Researcher: The target is the excreted virulence factor EspC (Type VII ESX diderm) from Kitasatospora, possibly a single domain of it.

Target sequence: MQDGYRVHPEALDRYAAQLEQASERVLQIMSSLGSIEIPSNAFGLLPDAHGLYTSYQEHHDADLQNCSDLSQLLMDTAEGLSGTAEGYRNIDFDVVRTMEVIPA

Starting minibinder: MRERLARILKRPIEIRLELLDIAEAAPPRFRKRGPDDDDEDDEKRLEQMASRIRRGIRKFEAILARLRG

Here is the predicted structure of the unmutated complex.
Amino acid sequence: MQDGYRVHPEALDRYAAQLEQASERVLQIMSSLGSIEIPSNAFGLLPDAHGLYTSYQEHHDADLQNCSDLSQLLMDTAEGLSGTAEGYRNIDFDVVRTMEVIPA
Amino acid sequence: MRERLARILKRPIEIRLELLDIAEAAPPRFRKRGPDDDDEDDEKRLEQMASRIRRGIRKFEAILARLRG
């Protein structure tokens, strides 16, 4: 029971949709990053070219993991908001129907 | 270094700047996971993700600067 405030399930749904769109955008970013490849000899003009390539790959892989983690966090939050909105709708409908069925 | 490699390295930087925007605009505002979930952990995760993304941008920019001379 929610005392002292009003909940607008439609606002929760709109925010959830925004988070889902952001999650899809992150997955597009992840796909774009994953398609970027450099040859292993790309840094051959620099000192420690092999070390630079290894460092690039480690940071690249870490950023792909960050995309996966962020996409999941955004989707989990969106699903939580949608579930909360649905819960409020279901409770309100059940209360209204029960009161309507009982006439004096 | 060659302009081709510089262009290739700028692409991950541009993409990561967009990712940083999304991470910074996505605060966890609602607590829906119950009392055993810690919203402070979610905020710390988002900050750690943003910090890692910034570090990656700086790393790639440093590599790009070395390629230019």

Modeller: Every structure and binding outcome here comes from prediction, and nothing has been measured.

Researcher: What does P27Y do in the binder's loop?

Modeller: It scores level with the starting design, which remains the incumbent. The proline only grazes target Y15, and the tyrosine finds no lasting partner. Elsewhere, some contacts form and others lapse.

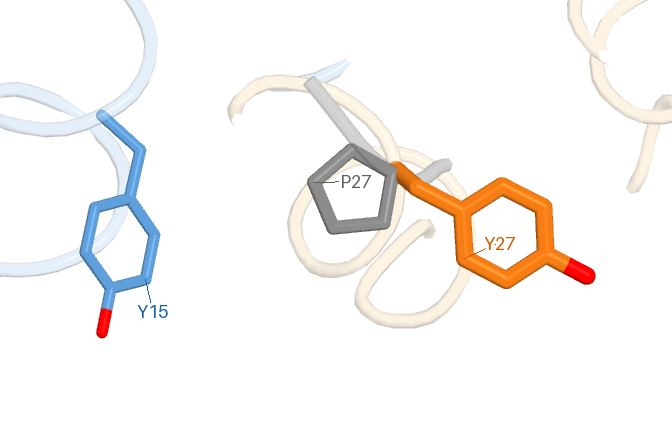
P27Y near target Y15, with the old side chain gray, the new one orange and target residues blue. Here and below, any dashes link polar atoms that lie close in one sampled model; the text counts only contacts that most of the models share.

Researcher: How about R16A, A23G and I63V together?

Modeller: That is expected to be a weaker binder, with no reliable placement on the target. In the incumbent, R16 forms a salt bridge with target D63, A23 brushes target L70, and I63 rests on target F43 and L52. All three side chains shrink, and glycine can loosen a helix, but the cause can't be singled out.

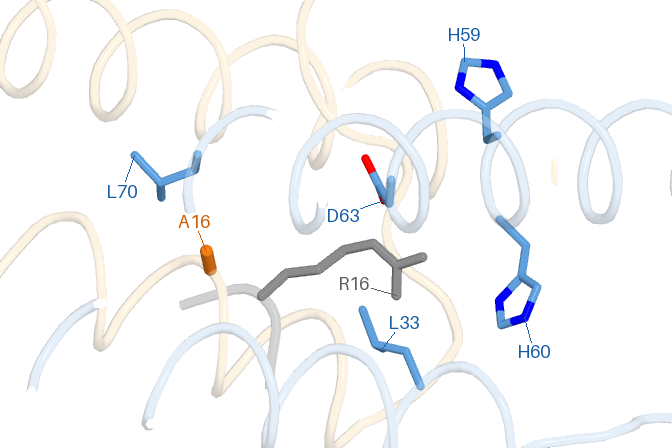
R16A overlaid on the earlier design's pose, near target L33, H59, H60 and D63.

Researcher: And E18P, L19F and R33K?

Modeller: They score below the incumbent and leave the pose uncertain. Binder E18 pairs with target R25, while binder L19 nestles against target V26, I29 and C67. Proline removes the charge and may distort the first helix, and phenylalanine may crowd the leucine's site. Binder R33, in the loop, has no regular partner to lose.

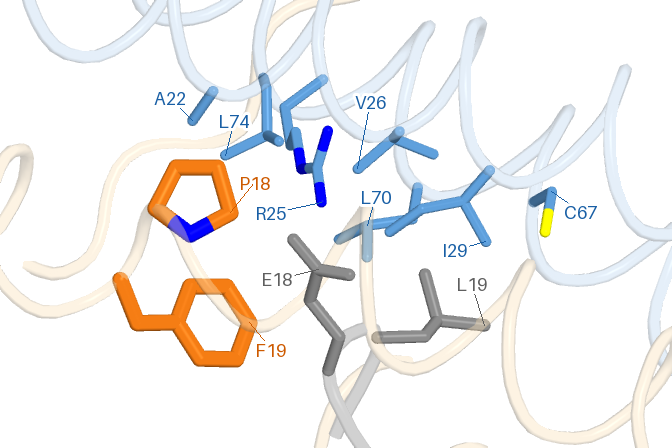
L19F and E18P overlaid on the earlier design's pose, near target R25, V26, I29 and C67.

Researcher: What about E18D, L19R and K32S?

Modeller: This is a poorer predicted binder, again without a dependable pose. Aspartate keeps the charge that attracts target R25 but has less reach, and the loop's K32 makes no consistent contact. Arginine in the leucine's nonpolar site is a plausible culprit, though it isn't tested alone.

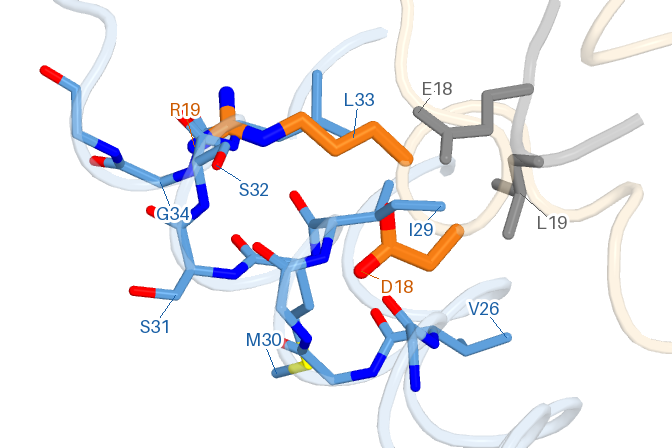
L19R and E18D overlaid on the earlier design's pose, near target R25, V26, I29 and L33.

Researcher: What happens with L46F, in the binder's second helix?

Modeller: It is predicted to boost binding greatly and becomes the incumbent. The leucine reaches only target L73, whereas phenylalanine spreads across target L70, L73, L74 and T77. Its broad ring probably buries a hydrophobic patch that leucine leaves partly uncovered. Binder A23 and R45 also settle against target L70 and L73, respectively, and the backbone of binder A26 hydrogen-bonds to target Y15.

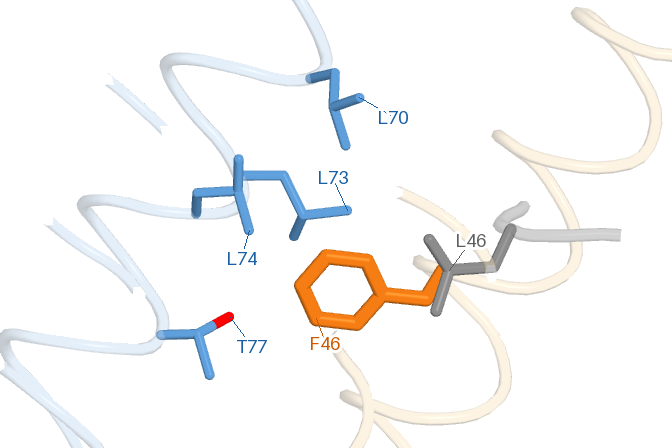
L46F beside target L70, L73, L74 and T77.

Researcher: How does L5W fare, early in the first helix?

Modeller: Predicted binding is about the same, so it isn't kept. Leucine lies against target A42 and F43; tryptophan keeps A42 and trades F43 for I38 and P39. The larger ring seems to relocate contact along this target loop without improving it.

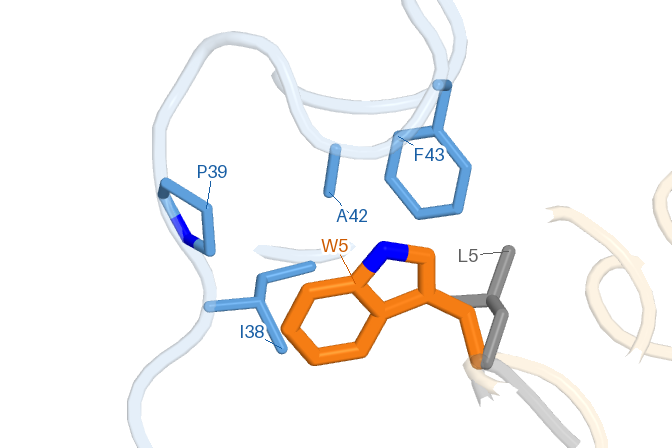
L5W beside target I38, P39, A42 and F43.

Researcher: And I8L, a helical turn along?

Modeller: It scores alongside the incumbent, which stays. Isoleucine skims target I36 and I38, and leucine sits more firmly on I38. Meanwhile binder I63 loses target L52, which may offset that small gain.

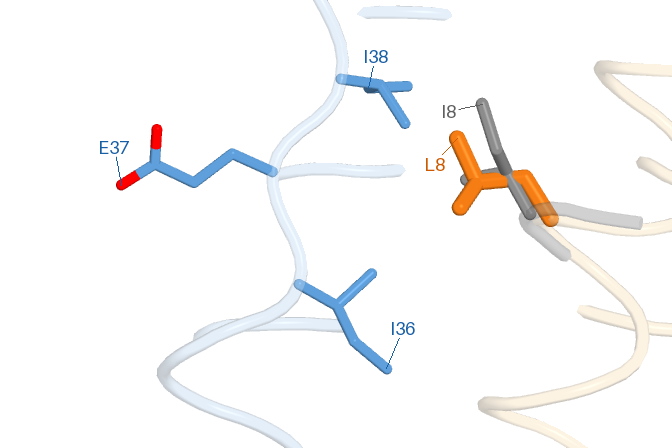
I8L beside target I36, E37 and I38.

Researcher: What comes of R11M, L19S and R52Q?

Modeller: They score far below the incumbent, and no convincing pose emerges. Binder R11 normally leans on target I36, and binder R52 hydrogen-bonds to target N66 and pairs with D69. Glutamine gives up that charge, while serine is too small and polar to replace leucine against target V26, I29, C67 and L70. Each step altering binder L19 has scored lower, but always with other substitutions, so its role remains an inference.

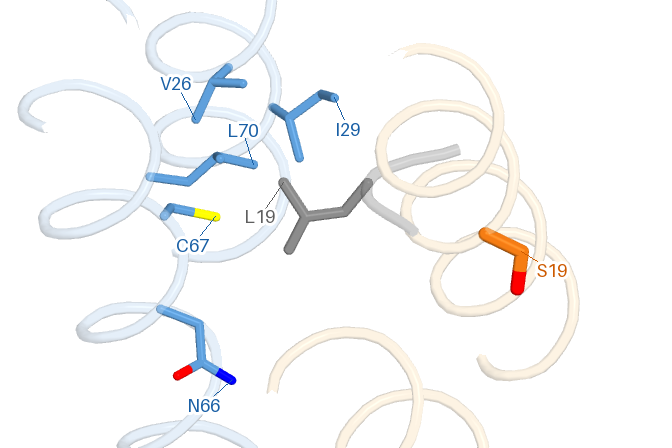
L19S overlaid on the earlier design's pose, near target V26, I29, C67 and L70.

Researcher: What does I22A do by itself?

Modeller: It is predicted to diminish binding. Isoleucine in the first helix presses on target R25 and V26, which alanine scarcely reaches. The salt bridge from binder E18 to target R25 also disappears, as do backbone hydrogen bonds from binder A26 and P27 to target Y15. The branched side chain may brace this whole stretch.

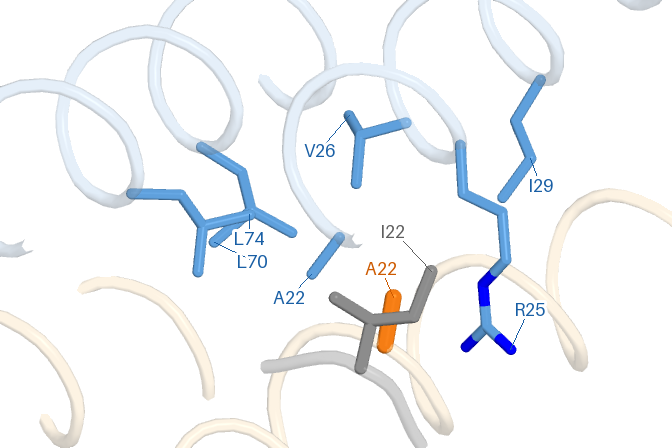
I22A beside target R25, V26, I29 and L70.

Researcher: How about L5I?

Modeller: Predicted binding hardly moves, and the leucine stays. Isoleucine retains target A42 but lets go of F43. Taken with the tryptophan result, this suggests that the position accepts various hydrophobic shapes.

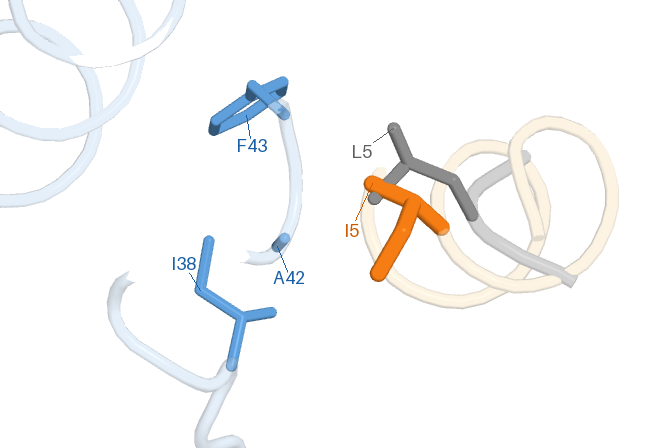
L5I beside target I38, A42 and F43.

Researcher: And M49A, R66I and L67V, all in the second helix?

Modeller: They score on a par with the incumbent and aren't adopted. Alanine gives up most of the methionine's contact with target N66, D69 and L70. Isoleucine keeps target L52 but loses the arginine's hydrogen bond to the backbone of target P47. Valine, like leucine, meets target F43. The contacts don't explain why the losses cost so little.

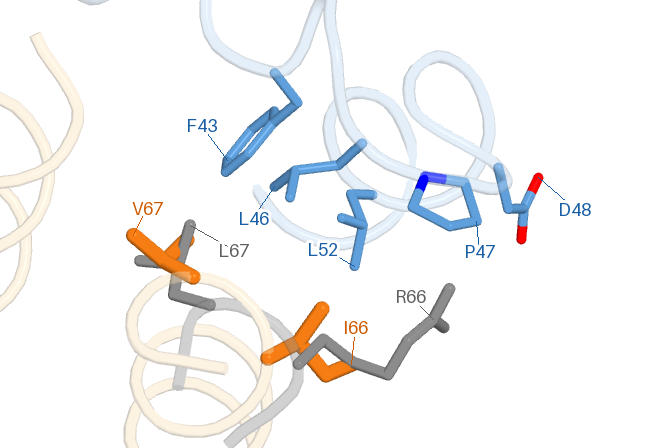
R66I and L67V near target F43, L46, P47 and L52.

Researcher: What about I15L, R16G and L67V?

Modeller: This is expected to be a much stronger binder, and all three carry forward in the new incumbent. Leucine at 15 keeps target I29 and L33 and adds S32. Glycine at 16 abandons the salt bridge with target D63, and valine at 67 still meets target F43. Binder P12 gains target L33, and binder R52 adds packing against target D69. The first helix may seat more snugly, but no substitution can claim the credit alone. The D63 salt bridge is evidently dispensable in this combination.

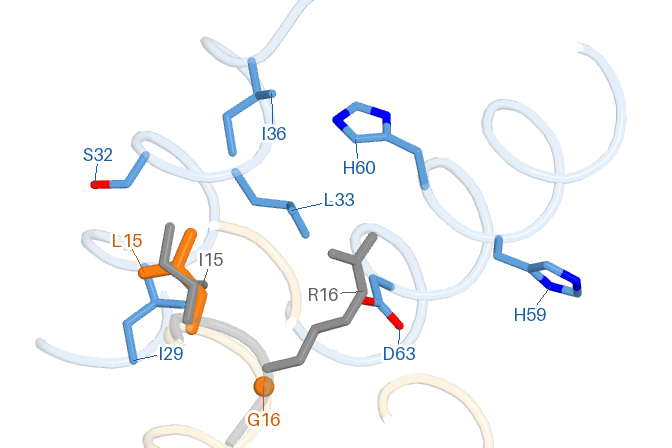
I15L and R16G near target I29, S32, L33 and D63.

Researcher: How do L5M, F46V and R66K fare?

Modeller: They make a poorer predicted binder. Methionine preserves the contacts with target A42 and F43, and lysine keeps target L52 without the hydrogen bond to P47. Valine, however, loses the ring's entire footprint on target L70, L73, L74 and T77. Given the L46F result, that is the likeliest cause.

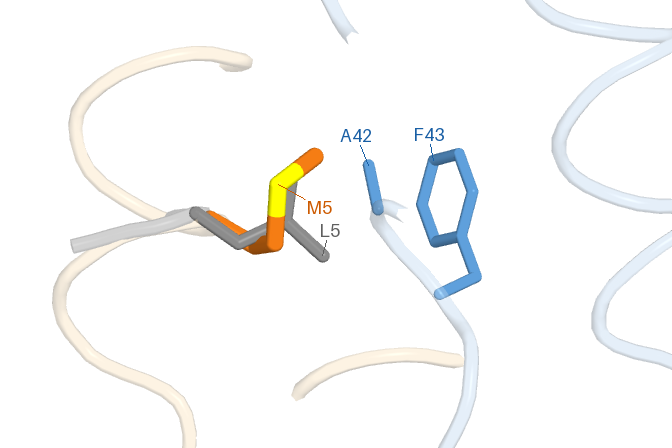
L5M beside target A42 and F43.

Researcher: And R2L, P12D and I22V, in the first helix?

Modeller: They score about even, so the incumbent holds. Position 2 only brushes target L46 either way. Aspartate exchanges the proline's packing on target L33 and I36 for hydrogen bonds to target Y56 and H60. Valine keeps target R25 and V26 and adds L70, so it seems to offer enough bulk where alanine does not.

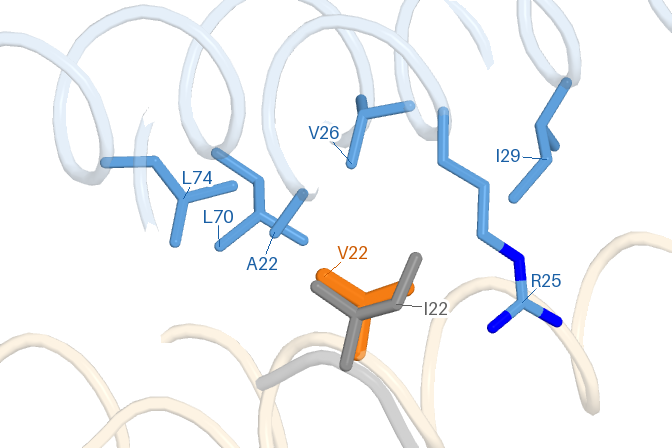
I22V beside target R25, V26 and L70.

Researcher: What does K59Y do in the second helix?

Modeller: It leaves predicted binding essentially unchanged and isn't retained. Lysine lies against target H59; tyrosine also covers target S55 and Y56 and hydrogen-bonds to S55. But binder P12, F60 and I63 lose target L33, H60 and S55, respectively, so the gains may simply be cancelled.

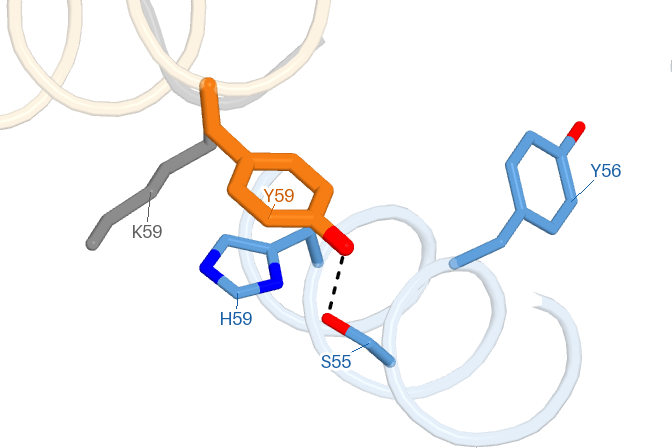
K59Y beside target S55, Y56 and H59.

Researcher: How about D39Q, in the same helix?

Modeller: It scores much like the incumbent, which stays. Neither side chain engages the target consistently, so removing this charge probably matters little to the interface.

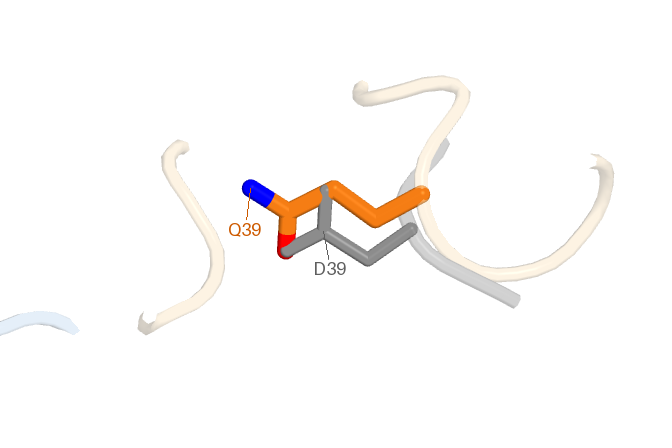
D39Q, with no target residue near enough to draw.

Researcher: What happens with F46L, R52K and R66E?

Modeller: The combination is predicted to diminish binding. Leucine at 46 retreats to target L73 alone, reversing the earlier gain in coverage. Lysine loses the arginine's hydrogen bond to target N66 and salt bridge with D69. Glutamate keeps target L52 but drops the bond to P47. Losing the ring probably contributes, and the other substitutions may too.

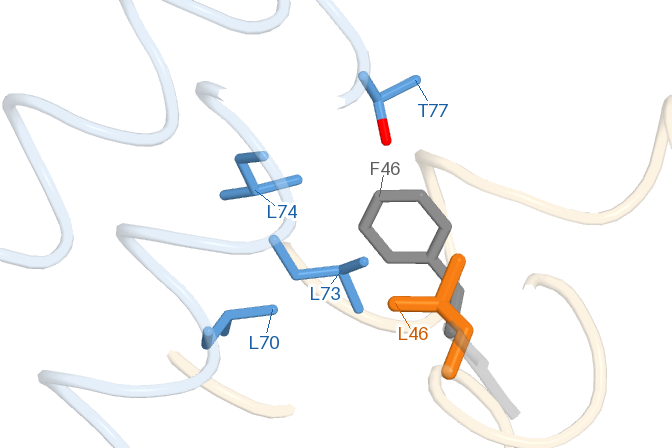
F46L beside target L70, L73, L74 and T77.

Researcher: And F30A, M49A and R66I?

Modeller: They score roughly level with the incumbent and are set aside. The loop's F30 rests on target L12 and Y15, which alanine cannot hold. Positions 49 and 66 shed contacts as before, and binder R52 loses its hydrogen bond to target N66. These contacts appear to matter less than the structure suggests.

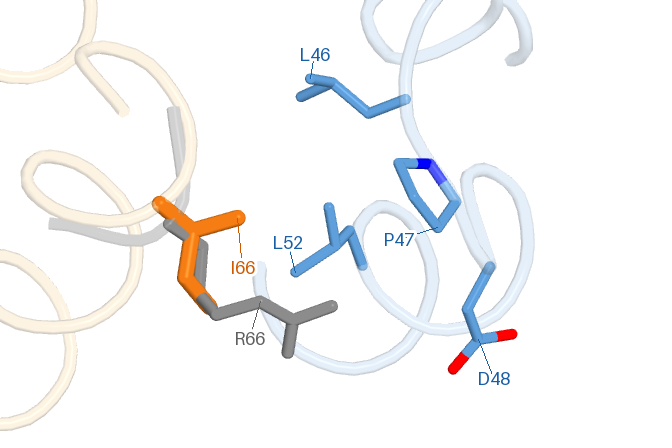
R66I beside target L46, P47, D48 and L52.

Researcher: Which design is best overall?

Modeller: The one carrying I15L, R16G, L46F and L67V. It is expected to be a far stronger binder than the start, and its interface is predicted with confidence.

Final sequence: MRERLARILKRPIELGLELLDIAEAAPPRFRKRGPDDDDEDDEKRFEQMASRIRRGIRKFEAILARVRG

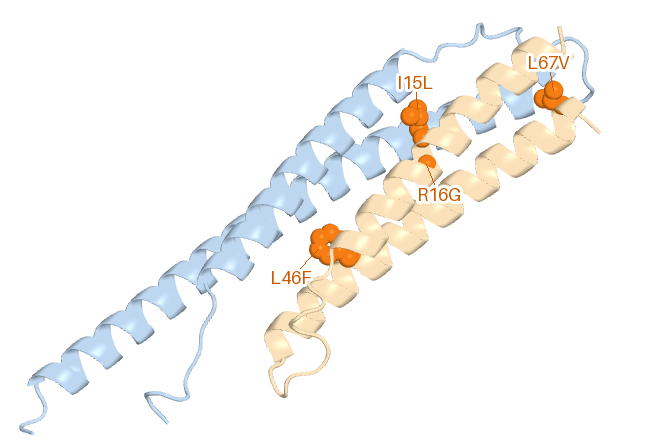
The final complex, with the target pale blue, the binder pale orange and the side chains that differ from the start as orange spheres.

Researcher: What does this target want from a binder?

Modeller: The predictions favor hydrophobic side chains fitted to its helices. The clearest case is phenylalanine at binder position 46, over target L70, L73, L74 and T77. Position 22 wants a branched residue against target R25 and V26, either isoleucine or apparently valine. On evidence from combined substitutions, they also favor leucine at 19, against target V26, I29 and C67, and leucine at 15, against target I29, S32 and L33, alongside glycine at 16 and valine at 67.

The salt bridges from binder E18 to target R25 and binder R52 to target D69 are reasonable to keep, though neither is tested alone. Binder positions 5, 8, 27, 39 and 59 tolerate the substitutions tried, as do 30, 49 and 66 in combination. The predictions argue against smaller aliphatic residues at 46, alanine at 22, and probably polar, charged or bulky residues at 19 and proline at 18. Extra contacts alone do not ensure stronger predicted binding, especially when others lapse as they form.